# Substitutions in a nanobody against a bacterial four-helix bundle

## The target and its site

The target was a bacterial four-helix bundle protein, possibly a single domain of a larger chain. The site combined its N-terminal residues and first helix with a helix near the C-terminus, and mixed charged and nonpolar side chains.

Target sequence: MFIAYEIAKELIVSLRPIVPAIKRHDADLADQLRRAAQSVLLNLGEGKKFANGNRRKHYEIAQGSANEVKAALDAAEAWGWLEVRGAEWALVDRLLAVLWKLTHAPSIQQLAPRKRP

Starting nanobody: QVQLQESGGGLVQAGGSLRLSCAASGNTFNIFLTGWYRQAPGKERELVASITRSGSTNYADSVKGRFTISRDNAKNTVYLQMNSLKPEDTAVYYCAALSVQDITGDDDYPKGFTYWGQGTQVTVSS

In silico complex, binder last:
């Protein structure tokens, strides 16, 4: 089981009611949130298939996209557009923790400097 | 905060089938993974099958092709369909659930589960 990938999938599921709730107030923020969540999943899937620096590159993009998900949720909450925190907050928190480990694992860091495309 | 109730265990002849049910109640919104463990007398508890909220499954090699895990999100229930049962499948079967907050960040598999049921006996006679 690729735990980061499964967390990213569950995050998207948890965002199903959140994206429309945000869209009623700010369609651009809702679209940004949706795209960022999809980007996490797609980059985790692609990174898993590679060895060397391409794996690290995709995992770092996934990490940036997960940070963007967190920021979009923070913004929507700060505007008062979200009523109650649900599972999405815990999922993005755990996703960021797992992504930090994936991007700072000794094997991943060694892949980038040792191999040529 | 989450209670798990197993049902469907019993006595069955070799080659037979049983379906176990695990009903979850309480604050189930944070459950990431639900699974079935079994423990035979004198043996360690082993993971049999697991399923995520979105339906991704995992099976022990010893049950692949014979057991199927599934879920009904509307009922907060996870099922284990056990076909082609063997005497070696005799054990107490436990439902277990992992909360999102308890995910350890390992790349491959979670190290443990947050909530446990009380178990249901499955006995397969020859």
């Amino acid at each position: 089981m690729f735990i980061a990938y499964e967390i990213a999938k569950e995050l998207i599921v948890s965002l199903r009611p959140i994206v429309p709730a945000i869209k009623r107030h700010d369609a651009d923020l809702a679209d940004q949130l949706r795209r960022a969540a999809q980007s996490v999943l797609l980059n985790l899937g692609e990174g898993k298939k590679f060895a060397n620096g391409n794996r690290r590159k995709h995992y770092e993009i996934a990490q940036g996209s997960a940070n963007e998900v967190k920021a979009a949720l923070d913004a929507a909450e700060a505007w008062g557009w979200l009523e109650v925190r649900g599972a999405e907050w815990a999922l993005v928190d755990r996703l960021l923790a797992v992504l930090w480990k994936l991007t700072h694992a000794p094997s991943i860091q060694q892949l980038a400097p040792r191999k040529r495309p | 905060q989450v209670q798990l109730q197993e049902s469907g265990g019993g006595l069955v002849q070799a080659g037979g089938s049983l379906r176990l049910s695990c009903a979850a109640s309480g604050n189930t919104f944070n459950i990431f993974l639900t699974g079935w463990y079994r423990q035979a007398p004198g043996k360690e508890r082993e993971l049999v099958a697991s399923i995520t909220r979105s339906g991704s499954t995992n099976y022990a090699d010893s049950v692949k092709g014979r057991f199927t895990i599934s879920r009904d999100n509307a009922k907060n229930t996870v099922y284990l369909q056990m076909n082609s049962l063997k005497p070696e499948d005799t054990a107490v079967y436990y439902c277990a659930a992992l909360s999102v907050q308890d995910i350890t960040g390992d790349d491959d598999y979670p190290k443990g589960f947050t909530y446990w049921g009380q178990g249901t006996q499955v006995t397969v006679s020859s």

Residues are numbered sequentially along each chain, not by an antibody scheme, and belong to the nanobody unless identified as the target's. All structures and binding changes reported here were predicted by computation, and none was observed experimentally.

At the start, F32 in CDR1 lay against target E6, I7 and E10. In CDR2, S54 hydrogen-bonded to target E10, and S56 to target E6 and K9. CDR3 spanned both helices and reached the target's N-terminus. Each design was made from, and compared with, the best one so far, called the template.

## CDR3 and the target's N-terminus

Design 1 combined V100→W, G105→Y, D107→Y and Y109→F in CDR3. V100 had rested on target A90 and L91, and G105 had grazed target V98 and K101. D107 had shared a backbone hydrogen bond with target I3, while Y109 lay on target M1. Together the substitutions appeared to hurt predicted binding severely. No reliable pose emerged, so crowding by the added aromatic rings was only a possible cause.

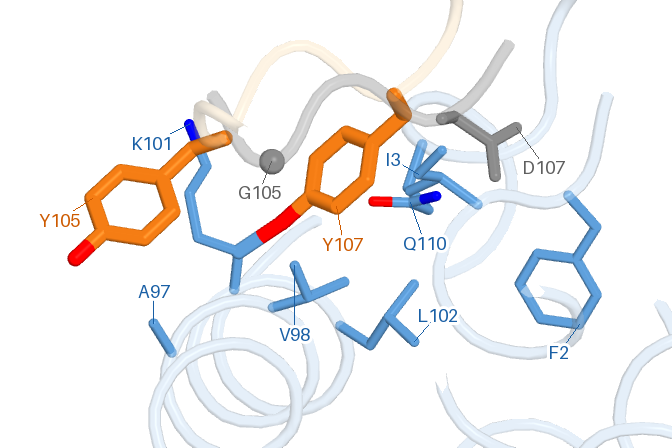
D107→Y and G105→Y near target I3, V98 and K101, with old side chains gray, new ones orange and target residues blue. Throughout, dashed lines are the polar contacts of just the one model drawn; a bond that most other predictions lack is treated as absent in the text.

Design 2 paired D107→Y with D108→G, replacing the residue bonded to target I3 and a neighbor that brushed target M1, F2 and I3. Predicted affinity went down. Y107 lay against target L102 and Q110 instead, suggesting that the new packing did not repay the lost backbone bond, although glycine may also have loosened the loop.

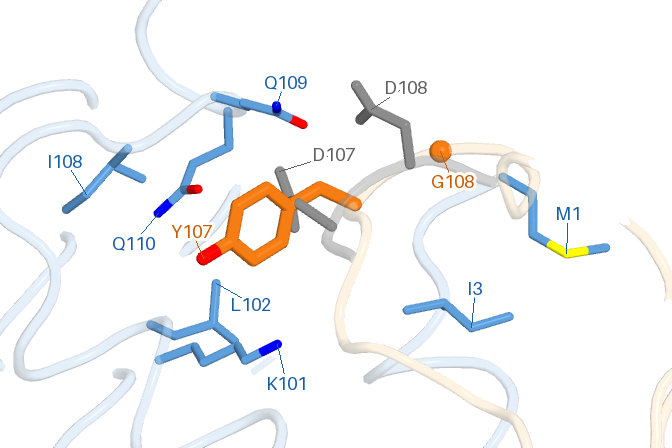
D107→Y and D108→G near target M1, I3, L102 and Q110.

## CDR2 and the first helix

Design 3 carried T52→I and R53→F in CDR2, with D108→S and P110→L in CDR3. The old CDR2 residues had lightly touched target E10, and the CDR3 pair target M1 and I3. This variant was predicted to bind much more loosely, and it had no dependable pose. Nonpolar side chains may have suited the glutamate's surroundings poorly.

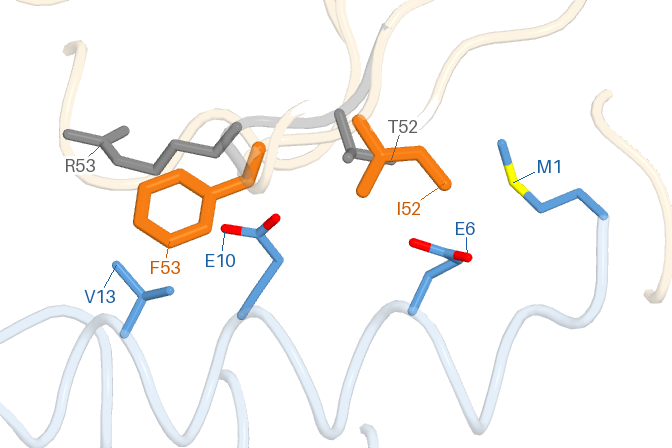
R53→F and T52→I, overlaid on the template's pose, near target E6, E10 and V13.

Design 4 joined T52→I to S56→P. T52 had sat at the edge of target M1, E6 and E10, and S56 had hydrogen-bonded to target E6 and K9. Placed in the template, the pair shifted predicted binding sharply downward and left the pose uncertain. Both substitutions removed a hydroxyl beside charged residues, and proline could also have distorted the loop.

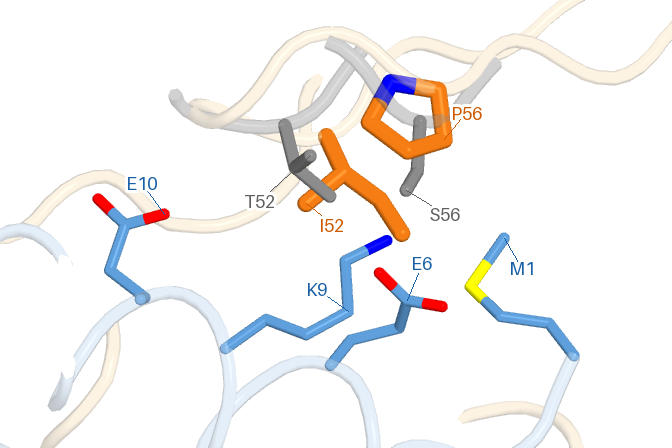
T52→I and S56→P near target E6, K9 and E10.

## CDR3 and the C-terminal helix

Design 5 introduced R53→N and V100→I. R53 had only skimmed target E10, whereas V100 sat on target A90 and L91. Against the template, the variant was predicted to bind tighter, and it became the new template. N53 remained peripheral, but I100 extended its packing to target R94. Isoleucine's extra carbon plausibly filled this nonpolar patch better, though its effect was not isolated.

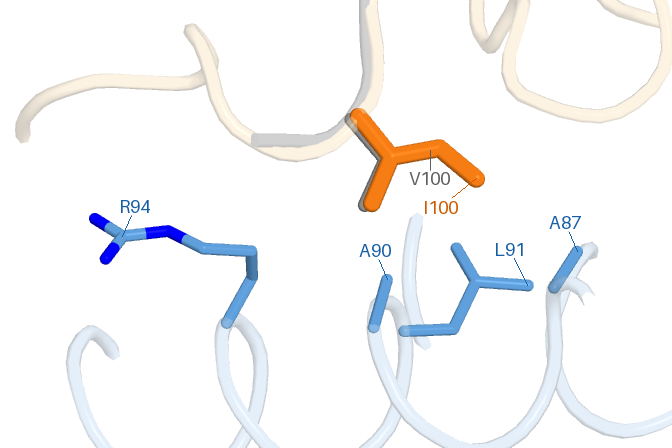
V100→I near target A87, A90, L91 and R94.

Design 6 made T104→P and G105→L. T104 had no persistent contact, and G105 lay just within reach of target I3, V98 and K101. The pair seemed to help predicted binding and was carried forward. L105 settled on target R94 and A97, while F32, I103 and D107 gained contacts with target I3. Leucine probably covered exposed helix surface, including the arginine's hydrocarbon stem, and proline may have steadied the loop.

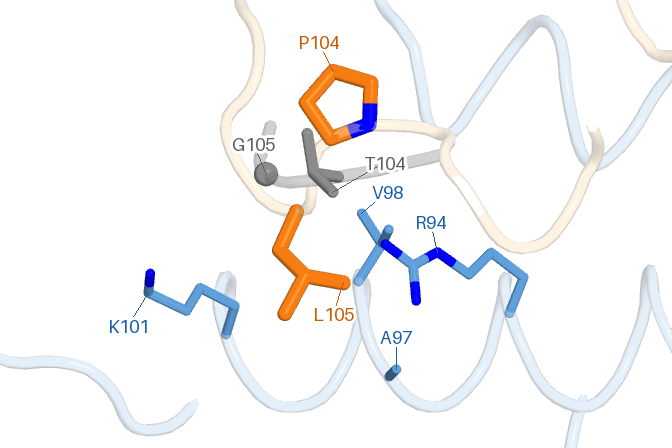
G105→L and T104→P near target R94, A97, V98 and K101.

## CDR1 and CDR2 along the first helix

Design 7 combined F32→L, T52→I, D102→E and D107→H. F32 had covered target I3, E6, I7 and E10, and T52 now hydrogen-bonded to target E10. D102 had grazed target R94, while D107 lay on target F2 and bonded to the backbone of target I3. The set appeared to damage predicted binding badly, and no trustworthy pose was found. Losing the ring and the hydroxyl could each have contributed.

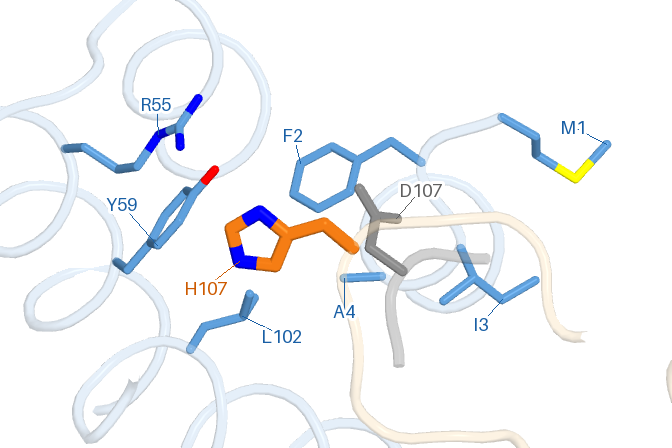
D107→H near target M1, F2, I3 and A4.

Design 8 tested F32→Y, on the first helix, with Y109→F, on target M1. Predicted affinity fell. F109 kept its contact, but Y32 retained only target E10, losing target I3, E6 and I7. New contacts from I100 and D107 evidently did not compensate. The added hydroxyl probably fitted poorly beside the target's isoleucines.

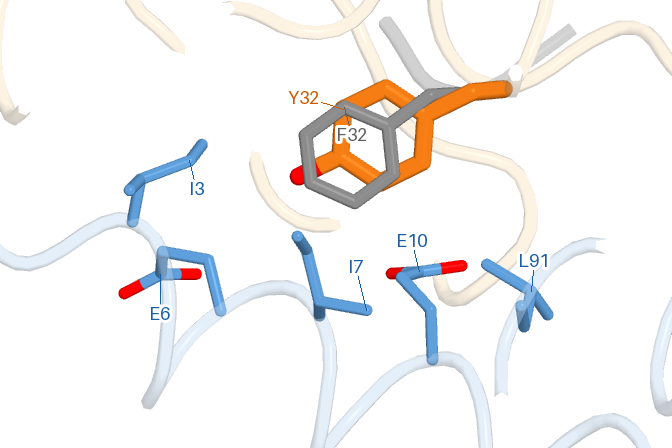
F32→Y near target I3, E6, I7 and E10.

Design 9 made S54→L and S56→G, replacing the serines bonded to target E6, K9 and E10. The variant was modelled as binding far more loosely. L54 leaned on target K9, E10 and V13, and G56 made no lasting contact. N53 gained hydrogen bonds to target E10, but T52 lost its own, and D107 let go of the target's N-terminus. Nonpolar packing was apparently a poor exchange for hydroxyls on this charged surface.

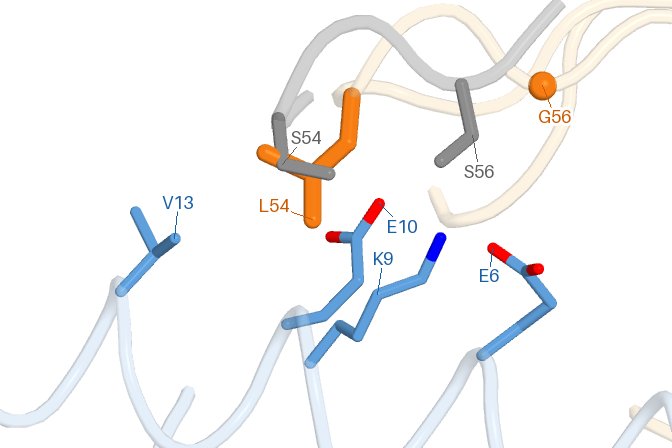
S54→L and S56→G near target E6, K9, E10 and V13.

## The surface across both helices

Design 10 paired I103→Y with L105→I. I103 had bridged target I3, I7 and R94, with a backbone hydrogen bond to the arginine, and L105 had covered target R94 and A97. In the template, these substitutions moved predicted binding very unfavorably, with no credible pose. Tyrosine may have been too large between the helices, or isoleucine's earlier branch may have fitted less well than leucine's.

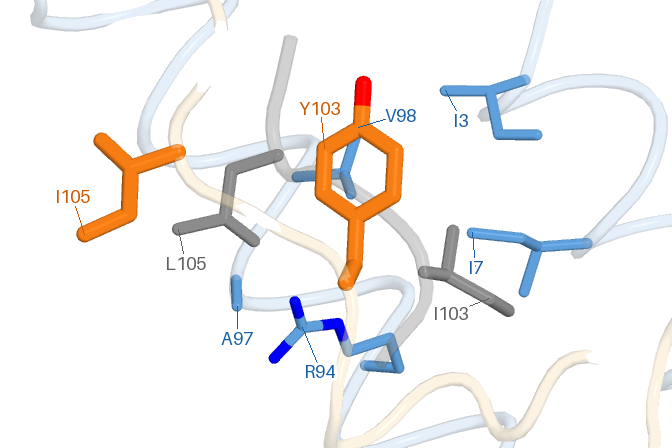
I103→Y and L105→I, overlaid on the template's pose, near target I3, I7, R94 and A97.

Design 11 combined F32→L, at the ring lying along the first helix, with I100→Q, on target A90, L91 and R94. Relative to the template, it was expected to bind far more weakly, and its pose was unresolved. Shrinking one hydrophobic side chain and making another polar likely weakened packing on both helices.

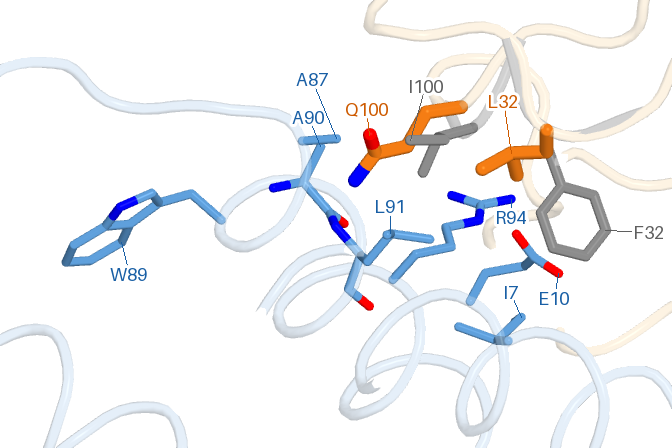
F32→L and I100→Q, overlaid on the template's pose, near target I7, E10, A90 and L91.

Design 12 carried F29→L, at a CDR1 residue that brushed target A87, and I103→D, at the bridge between the helices. The pair seemed very harmful to predicted binding. The nanobody shifted, neither new residue held a contact, and L105 left its patch, while framework-side residues L33 and L47 met target M1. A charge beside target I3 and I7 was the likelier cause, since burying a carboxylate is costly.

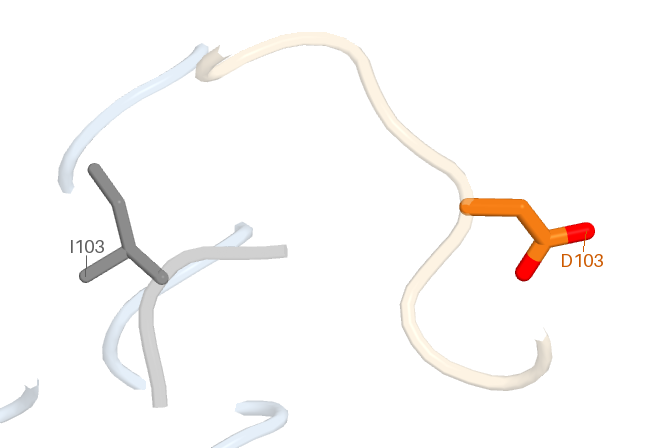
I103→D, with the earlier binder overlaid on the variant's pose.

## The CDR3 flanks and neighboring loops

Design 13 introduced Q101→A, P110→V, G112→N and F113→A. Q101 had lightly touched target A90 and R94, and the others had no regular contact. The set appeared to help predicted binding and became the template. The backbone of A101 hydrogen-bonded to target R94, N58 reached target M1, and D106 met target K101, while D107 and Y109 lost their hold on the target's N-terminus. CDR3 may have settled differently, but no single substitution could be credited.

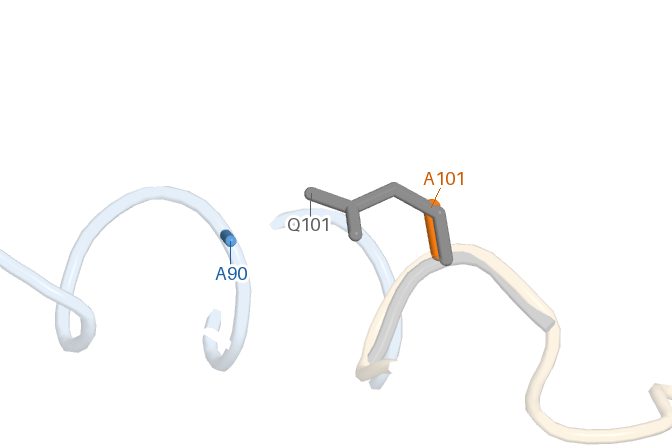
Q101→A near target A90.

Design 14 combined F29→A, I100→Y, D102→A and D106→H. F29 had come to rest on target G86 and A87, I100 lay on target A90, L91 and R94, and D102 skimmed that arginine. D106 had formed a salt bridge with target K101. Predicted affinity dropped steeply. A29 and H106 were out of contact, and Y100 lay on target A87 and L91, away from the arginine. A poorly fitting ring and the lost charge pair may both have mattered.

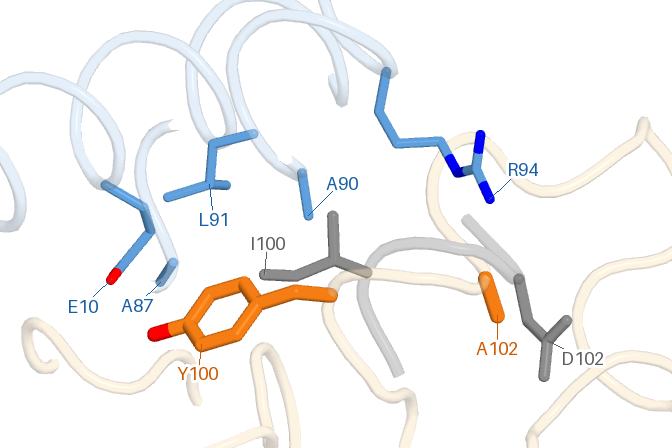
I100→Y and D102→A near target A87, A90, L91 and R94.

Design 15 made S54→A, at the serine bonded to target E10, and L105→G, at the leucine on target R94, A97 and V98. It was predicted to bind more loosely than the template. A54 kept only the backbone bond, G105 made glancing contacts, and I100 and A101 lost target R94. New hydrogen bonds from N53 and D107 apparently could not replace the hydroxyl and the leucine.

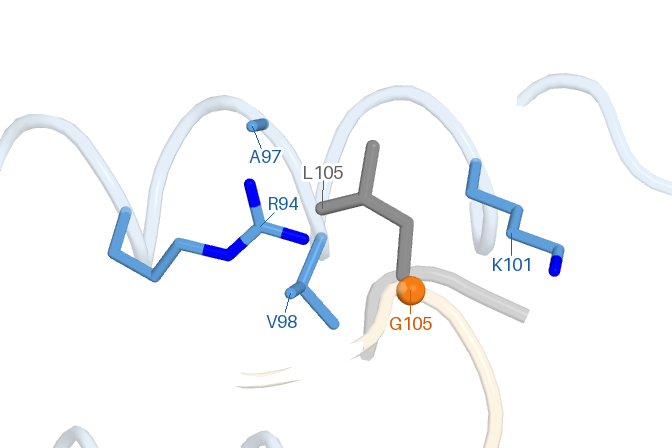
L105→G near target R94, A97, V98 and K101.

Design 16 carried A101→D, I103→W, D108→L and Y109→I. A101 and I103 had both bonded to target R94 through their backbones, and I103 also covered target I3 and I7. D108 had lain on target M1, which Y109 grazed. These substitutions shifted predicted binding strongly for the worse. Both backbone bonds survived, but the pose moved and L108 and I109 were disengaged. W103 lay on target I3, E6 and I7, which F32 lost, suggesting that tryptophan displaced the phenylalanine.

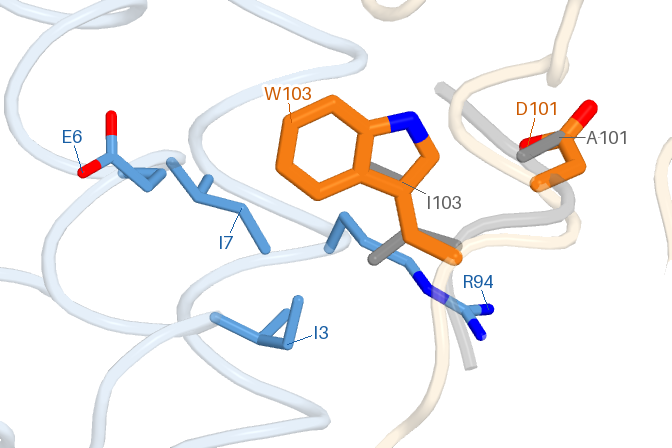
I103→W and A101→D near target I3, E6, I7 and R94.

Design 17 paired F29→V, on target G86 and A87, with D107→E, at the fringe of target I3. Compared with the template, it was predicted to bind tighter and was adopted. Both new residues touched the target only lightly, F32 lost target I3, and D106 lost its salt bridge. The contacts did not explain the gain.

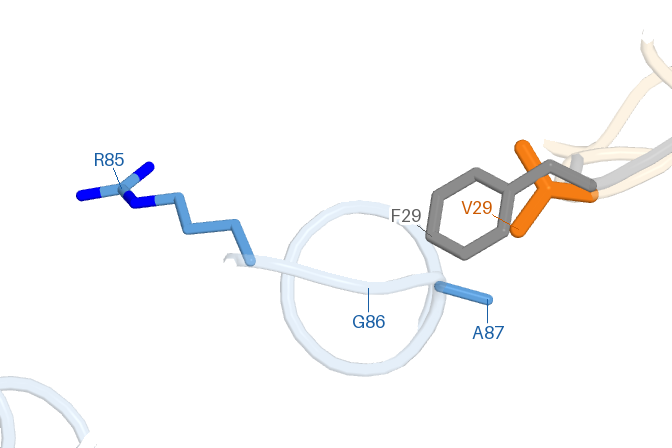
F29→V near target R85, G86 and A87.

Design 18 tested S54→Y and L105→V. S54 had hydrogen-bonded to target E10 through both backbone and side chain, and L105 had covered target R94, A97 and K101. The pair seemed to hurt predicted binding. Y54 reached target V13 but kept only the backbone bond, and V105 exchanged target R94 for target V98. D108 also lost its contacts with target F2 and I3. The missing serine hydroxyl and valine's shorter reach were both plausible causes.

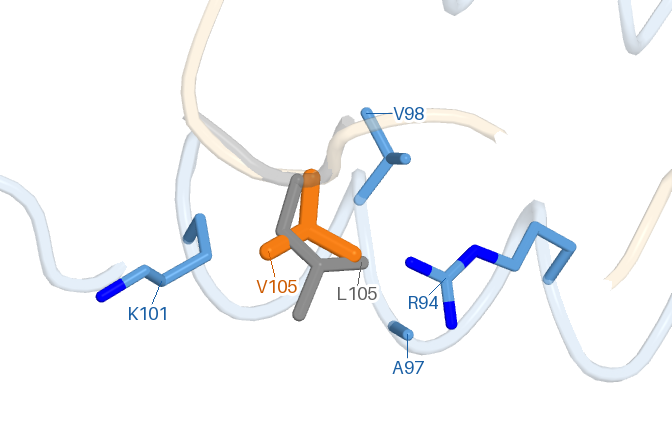
L105→V near target R94, A97, V98 and K101.

## The resulting interface

Design 17 was the best overall, with a confidently modelled interface and far better predicted binding than the starting nanobody. It carried F29→V, R53→N, V100→I, Q101→A, T104→P, G105→L, D107→E, P110→V, G112→N and F113→A.

Its sequence: QVQLQESGGGLVQAGGSLRLSCAASGNTVNIFLTGWYRQAPGKERELVASITNSGSTNYADSVKGRFTISRDNAKNTVYLQMNSLKPEDTAVYYCAALSIADIPLDEDYVKNATYWGQGTQVTVSS

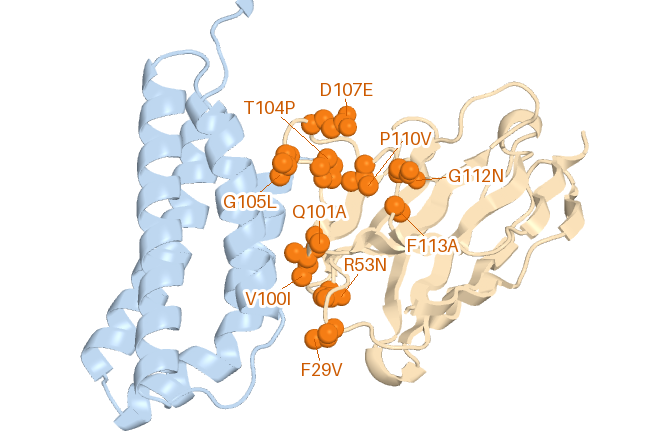
The final complex, with the target pale blue, the nanobody pale orange and side chains that differ from the start as orange spheres.

Because substitutions were always made in groups, preferences at single positions remained inferences. On the first helix, the predictions favored phenylalanine at position 32 against target E6, I7 and E10. Beside it, they favored the small hydroxyl residues T52, S54 and S56, hydrogen-bonded to target E6, K9 and E10.

Toward the C-terminal helix, they favored medium-sized aliphatic side chains: I100 on target A90, L91 and R94, I103 across target I3, I7 and R94, and L105 on target R94, A97 and K101. The backbones of A101 and I103 also bonded to target R94, making it a central partner. At the target's N-terminus, N58, P104 and D108 supplied packing, and D108 bonded to the backbone of target I3, although contacts there varied among templates.

The predictions argued against aromatic or polar residues at positions 100 and 103, replacing F32 or L105 even with close relatives, and removing the CDR2 hydroxyls. They favored a binder with small polar groups for the target's charged patch and closely sized hydrophobic side chains for the surface beside it.